Client: My target is the nitrogen regulatory protein P-II from Hyphomicrobiales: MKLVVGIIKPFRLNAVHNALHSLGVPGVTVYEAKGHGHQKGHSDIYGSVEYVAEFIPKLRIEVVVPDDMAPFAVQAIMGGARTGQSGDGKIYVQSLDEFIKIRTGEIGRAAL

My starting design is an 83-residue minibinder: SEPAERTMRLLRDRIALLERVAAESKDAARRSYAAAAIANSKAILEVLEDNAGKIDGEAEVIPVPVGDGPPLPPLVVTLTPLN

Folding the sequences together gives this model.
Amino acid sequence: MKLVVGIIKPFRLNAVHNALHSLGVPGVTVYEAKGHGHQKGHSDIYGSVEYVAEFIPKLRIEVVVPDDMAPFAVQAIMGGARTGQSGDGKIYVQSLDEFIKIRTGEIGRAAL
Amino acid sequence: SEPAERTMRLLRDRIALLERVAAESKDAARRSYAAAAIANSKAILEVLEDNAGKIDGEAEVIPVPVGDGPPLPPLVVTLTPLN
Repeated sequence: MKLVVGIIKPFRLNAVHNALHSLGVPGVTVYEAKGHGHQKGHSDIYGSVEYVAEFIPKLRIEVVVPDDMAPFAVQAIMGGARTGQSGDGKIYVQSLDEFIKIRTGEIGRAAL
Repeated sequence: SEPAERTMRLLRDRIALLERVAAESKDAARRSYAAAAIANSKAILEVLEDNAGKIDGEAEVIPVPVGDGPPLPPLVVTLTPLN
């Protein structure tokens, strides 16, 4: 089993969701993520730099898929999220040692 | 579905709250957080609206301290196909 994670621009969520849904993935979990940008506000007399917090909106998308599906899920996120501009985000793929459905105790592919 | 409708109502209420924070807060960090959270909420709401009858959504809201004032709600949403 693989965990496929995308950090994407919020306005690309619908395109990514539609691509993953068409692939037949069982479910998608969406979290708020925020890119921190600190705008340089002021340099004081002692050389320290004052920063003002700026939150750049991102969404973290998680989907769990069988190993053979992971390349297709990556391409779905890539195709949906890519604009060609800076800040398009990242994709992470991680192997899962175990994937368990809490309600039933089903393990691996059956837990989907 | 009932969970998707509940989640859409939650998102709309969240957007309304955050729009007030963005307009009225004296704290720049709170305004910036609210603006980002509005964009995120609208994106998720669009998916649920465009896929009405095809997917379900379940949401969790966890308050997070940001600047001066009450904690602002972060959001987690699970989207599941209806088969």

How does it sit?

Consultant: The structures here are computed, so every effect on binding is a prediction rather than a measurement. The binder's second helix lies across target F55, P57, L59, P10 and L13. Its second strand pairs with a target strand, joining the backbones of binder L75, V77 and L79 to target E32, V30 and V28. Target E32 also forms a salt bridge with binder R14 and a hydrogen bond with binder N40.

Client: What does the first trial, N40R in the second helix, do?

Consultant: Predicted affinity decreases. Asparagine hydrogen-bonds to target E32 and rests against L59. Arginine makes a salt bridge with E32 and reaches the target's A33 backbone, but binder Y33 and A39 lose touch with target K34 and P57. The longer side chain may unsettle the helix.

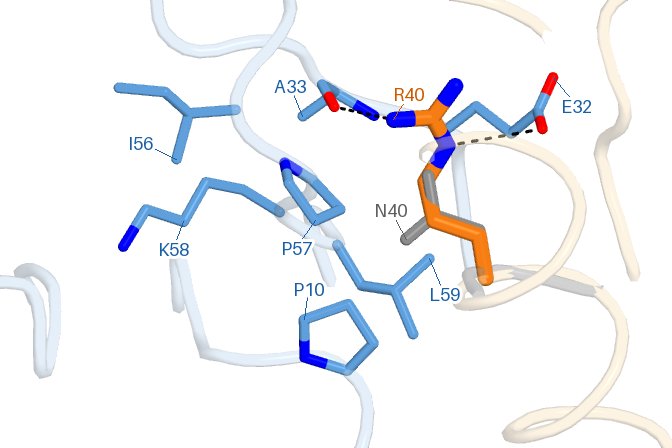
N40R near target E32, A33 and L59, with the old side chain gray, the new one orange and target residues blue. In every panel, a dashed line is a polar contact in that particular model; only those that persist from model to model count as bonds in the text.

Client: And S32M/E46K, on the same helix?

Consultant: This is a poorer predicted binder. Methionine lies against target F55 but cannot keep serine's hydrogen bond to its backbone. Binder position 46 only grazes target N14 either way. The lost bond is a plausible cause, though the replacements are not tested separately.

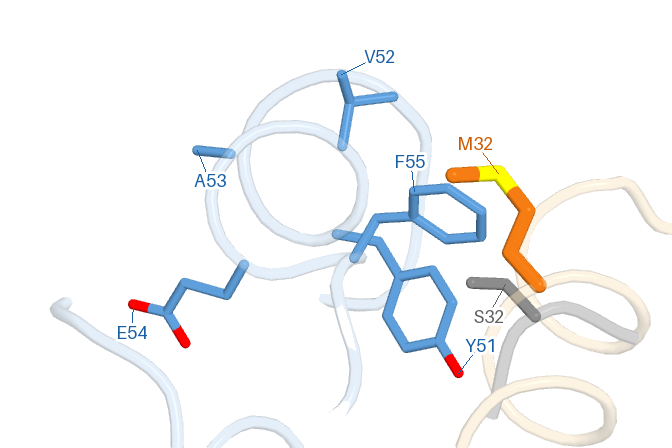
S32M beside target Y51 through F55.

Client: What about V47F, farther along the helix?

Consultant: Predicted affinity decreases sharply. Valine nestles among target L13, N14 and H17. The variant has no reliable modelled placement, so it is only an inference that the ring is too bulky there.

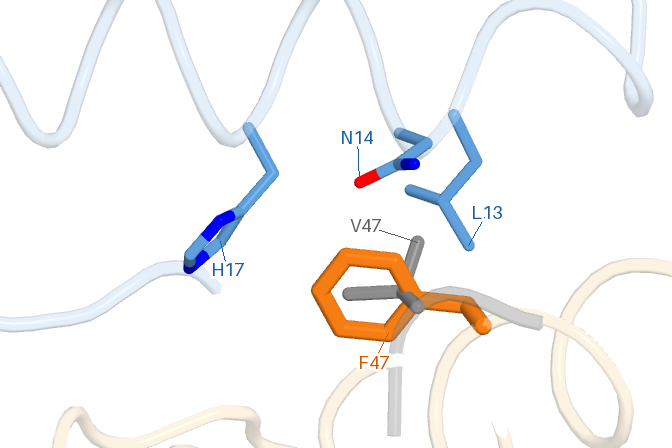
V47F with target L13, N14 and H17.

Client: How does P74T, in the second strand, fare?

Consultant: It is a far better predicted binder and becomes the parent sequence. Proline hardly meets target E32, whereas threonine hydrogen-bonds to it. Binder E46 and L79 gain contact with target N14 and V28, although binder L75 loses its backbone pairing and packing with E32. Trading a rigid proline for a hydrogen-bond donor probably suits this acidic neighbour.

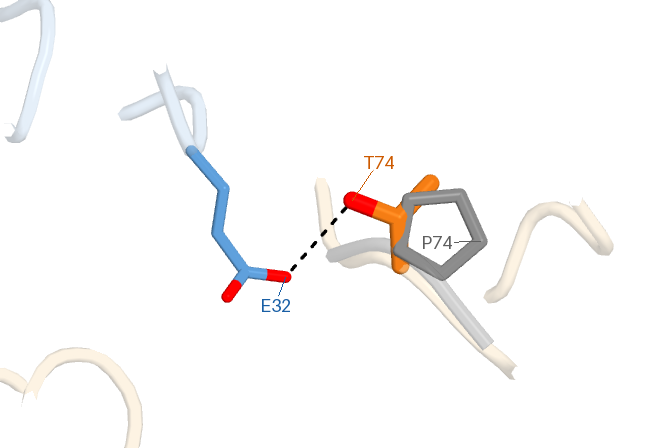
P74T beside target E32.

Client: What follows from V76A on that strand?

Consultant: Predicted affinity is essentially unchanged, and the parent sequence stays. Alanine touches target Y31 as valine does, and binder L75 recovers its pairing with target E32. Valine's extra bulk seems dispensable.

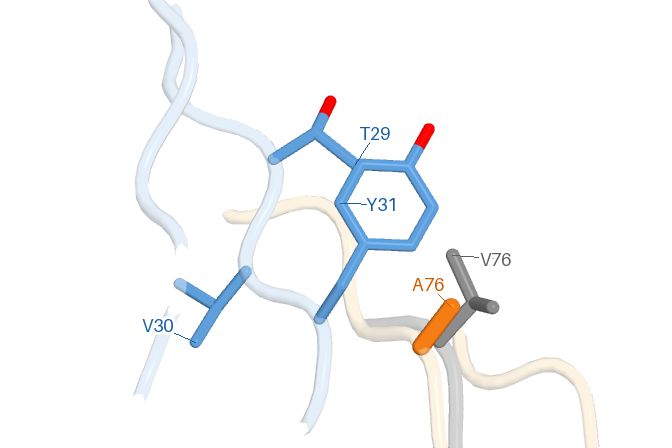
V76A with target T29, V30 and Y31.

Client: And V77R, next door?

Consultant: That makes a far poorer predicted binder. Valine pairs with the target's V30 backbone, while arginine merely brushes T29 and V30. Binder T74 also loses its bond to target E32, and binder P81 leaves target H21. A long, charged side chain apparently disrupts the strand pairing.

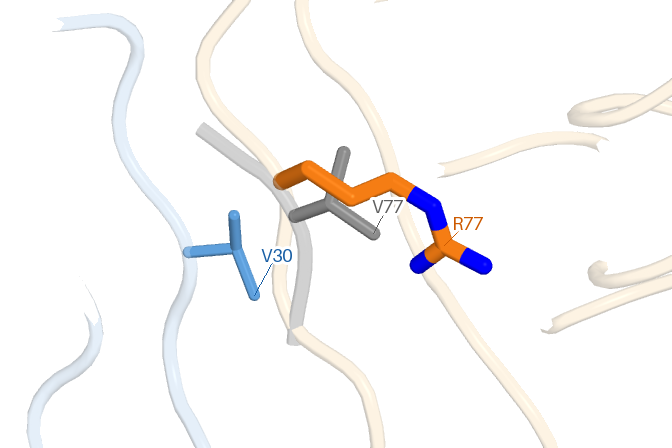
V77R beside target V30.

Client: What happens with I44E/V77L, one replacement in the helix and one in the strand?

Consultant: Predicted affinity holds about level, so neither is kept. Glutamate lies against target L13 and V30 as isoleucine does, perhaps using its nonpolar stem. Leucine preserves the backbone bond to V30. Opposing effects could be hidden within the pair.

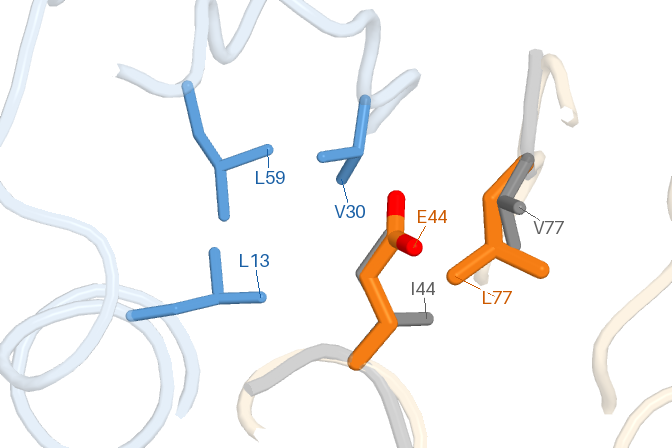
I44E/V77L with target L13, V30 and L59.

Client: How about P73L/V76A, both in the second strand?

Consultant: Predicted affinity increases, and both join the parent sequence. Leucine lightly touches target E32, where proline has no steady contact. Alanine still meets target Y31, and binder L75 again pairs with E32. V76A alone restores that pairing without a gain, so P73L seems to matter, alone or with alanine. Its faint contact does not explain why.

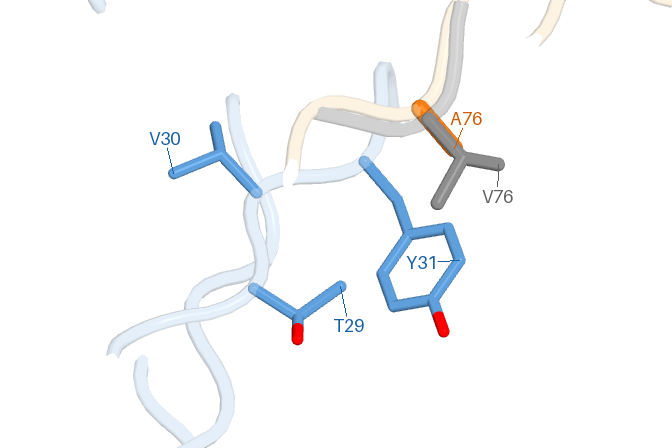
V76A, one replacement of the pair, with target T29, V30 and Y31.

Client: What does D50N do in the second helix?

Consultant: It is an equivalent predicted binder, near enough, and is not carried forward. Both side chains hydrogen-bond to target N14, which suggests the negative charge is unnecessary.

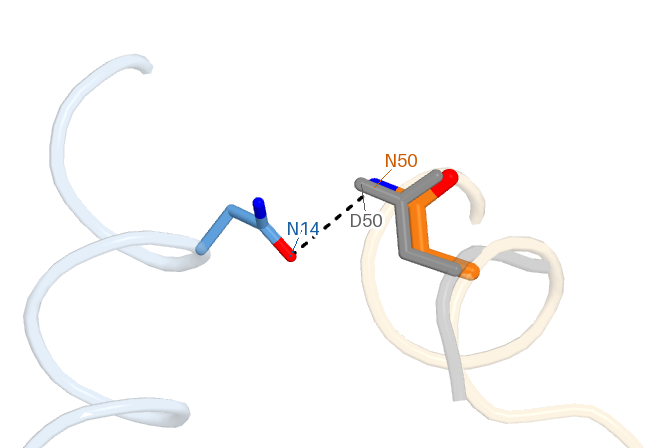
D50N beside target N14.

Client: And the trial of N40K/V77I?

Consultant: The pair decreases predicted affinity. Lysine, like arginine earlier, forms a salt bridge with target E32 and bonds to the A33 backbone. Isoleucine keeps the pairing with target V30. The resemblance to N40R casts suspicion on lysine without isolating it.

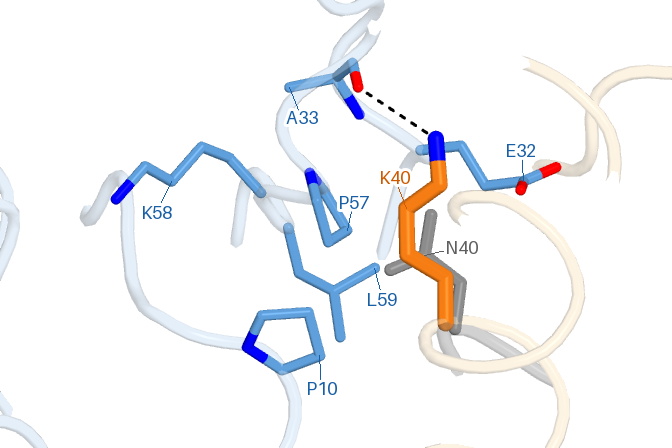
N40K among target P10, E32, A33, P57 and L59.

Client: What comes of A29Y/N40Y in the second helix?

Consultant: A far poorer predicted binder results. Binder Y29 reaches target A53 and F55, where alanine only skims F55. Binder Y40 hydrogen-bonds to the target's V30 backbone instead of to E32. Meanwhile, binder L75 loses its hydrogen bonds to target E32, and binder I44 parts from target L59.

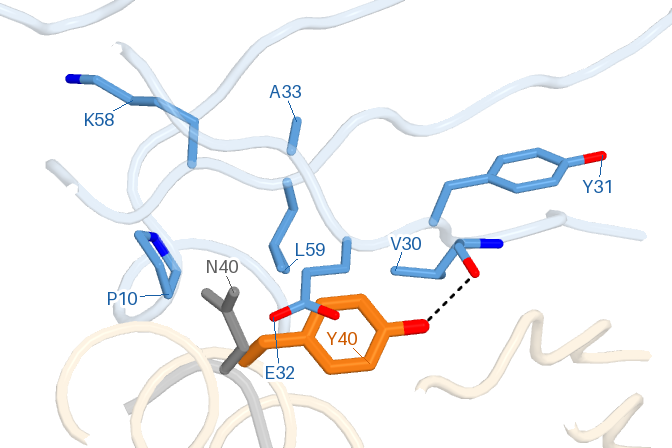
N40Y, from the paired replacement, with target V30, Y31, E32 and L59.

Client: And N40Y by itself?

Consultant: Predicted affinity again decreases steeply, so this replacement is enough to do the damage. Tyrosine bonds to the backbones of target V30 and E32, but the same binder L75 and I44 contacts vanish. The ring probably crowds the junction of helix and paired strands. Every variant with a larger residue here fares worse than its asparagine parent.

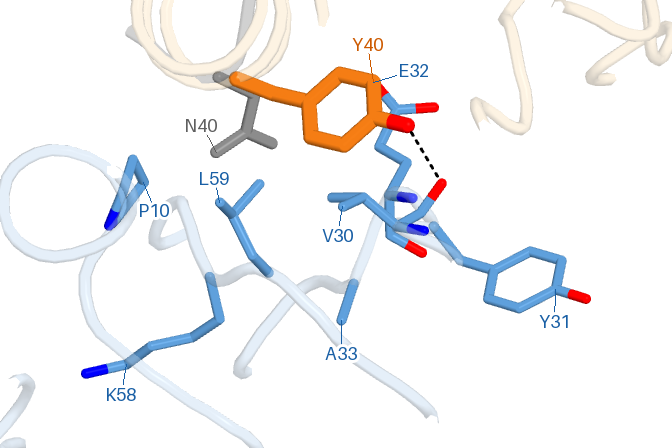
N40Y alone with target V30, Y31, E32 and L59.

Client: How does S41T/A76K turn out?

Consultant: It is a better predicted binder and becomes the parent sequence. On the strand, lysine keeps alanine's contact with target Y31 and extends to T29, plausibly laying its long stem across both. In the helix, binder position 41 has no steady target contact before or after, though neighbouring N40 gains contact with target P57. Either replacement could contribute.

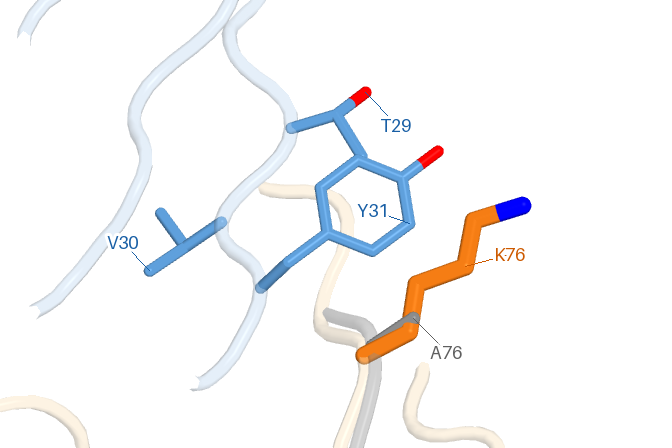
A76K with target T29, V30 and Y31.

Client: What about I55Y/V77I, on the first and second strands?

Consultant: There is a large decrease in predicted affinity. Binder I55 rests on target H17, while tyrosine hydrogen-bonds to both H17 and H21. However, binder P81 loses target H21, and binder E46 loses target N14. Binder I77 keeps its backbone pairing. Tyrosine may displace its neighbours, but V77I is never tested alone and could share the blame.

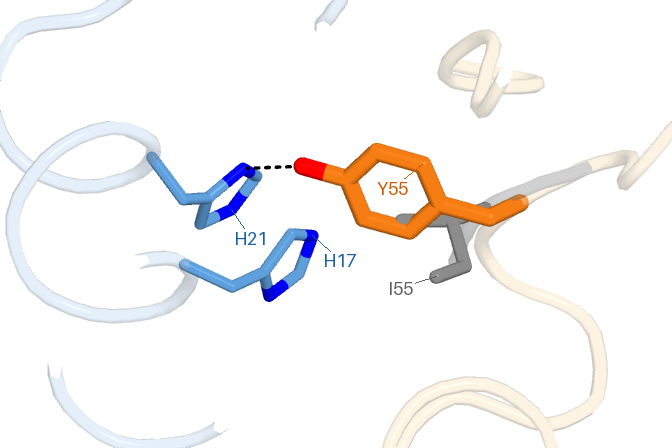
I55Y beside target H17 and H21.

Client: And T78L/L79N, farther along the second strand?

Consultant: This is a much poorer predicted binder. Binder L78 makes fuller contact with target T29 than threonine does, and binder N79 keeps the pairing and packing with target V28. Yet the binder shifts, and its P81 comes away from target H21. Losing a hydrophobic side chain at position 79 may matter, but the local contacts do not settle it.

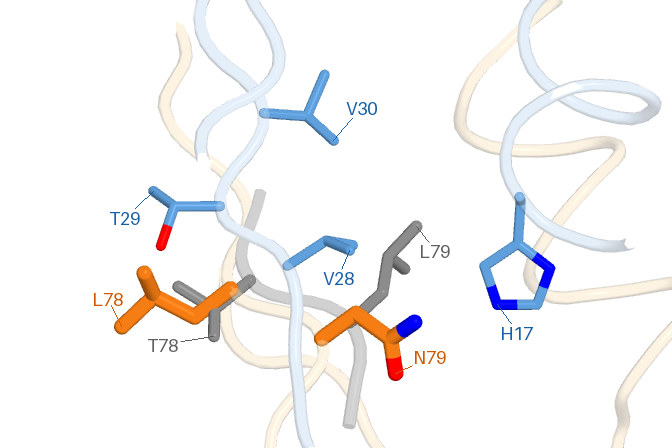
T78L/L79N with target H17, V28, T29 and V30.

Client: What is the effect of A36R in the second helix?

Consultant: Predicted affinity decreases. Alanine sits against target F55 and P57, and arginine adds I56. However, binder S32 loses its bond to the F55 backbone, and binder N40 loses contact with P57. A small residue probably lets the helix sit closer.

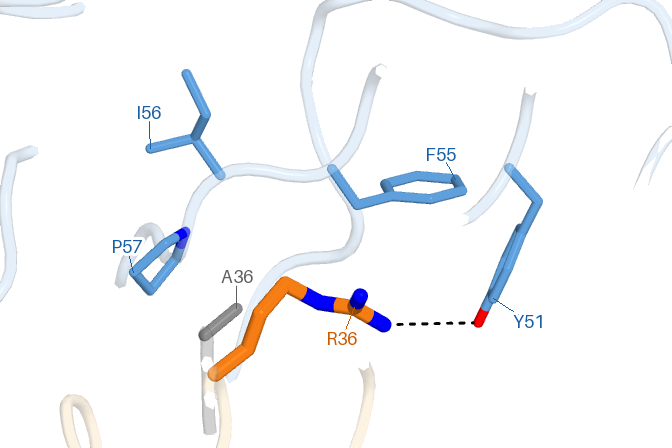
A36R with target Y51, F55, I56 and P57.

Client: Which design is best overall?

Consultant: The one carrying S41T/P73L/P74T/V76K, a far better predicted binder than the start, with a confidently modelled interface: SEPAERTMRLLRDRIALLERVAAESKDAARRSYAAAAIANTKAILEVLEDNAGKIDGEAEVIPVPVGDGPPLLTLKVTLTPLN

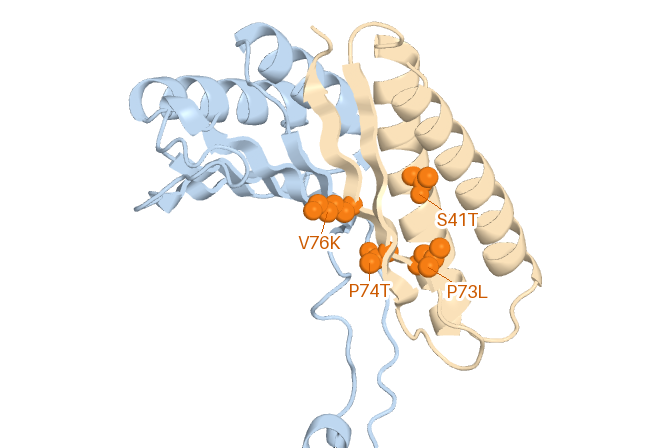
The whole final complex, with the target pale blue, the binder pale orange and side chains that differ from the start as orange spheres.

Client: So what does this target want from a binder?

Consultant: The predictions favor a strand paired with target V28, V30 and E32, beside a closely seated helix. On the binder's strand, they favor a hydrogen-bonding threonine at 74, an aliphatic residue such as valine at 77 and probably leucine at 79. Binder L73 and K76 are supported as parts of paired replacements.

On the binder's helix, they favor compact side chains: alanine at 36, asparagine at 40, valine at 47 and probably serine at 32. Either aspartate or asparagine at 50 can bond to target N14.

They disfavor bulk at binder positions 36, 40 and 47, arginine at 77 and possibly tyrosine at 55. Above all, they argue against adding salt bridges or hydrogen bonds with side chains so large that they disturb the surrounding fit.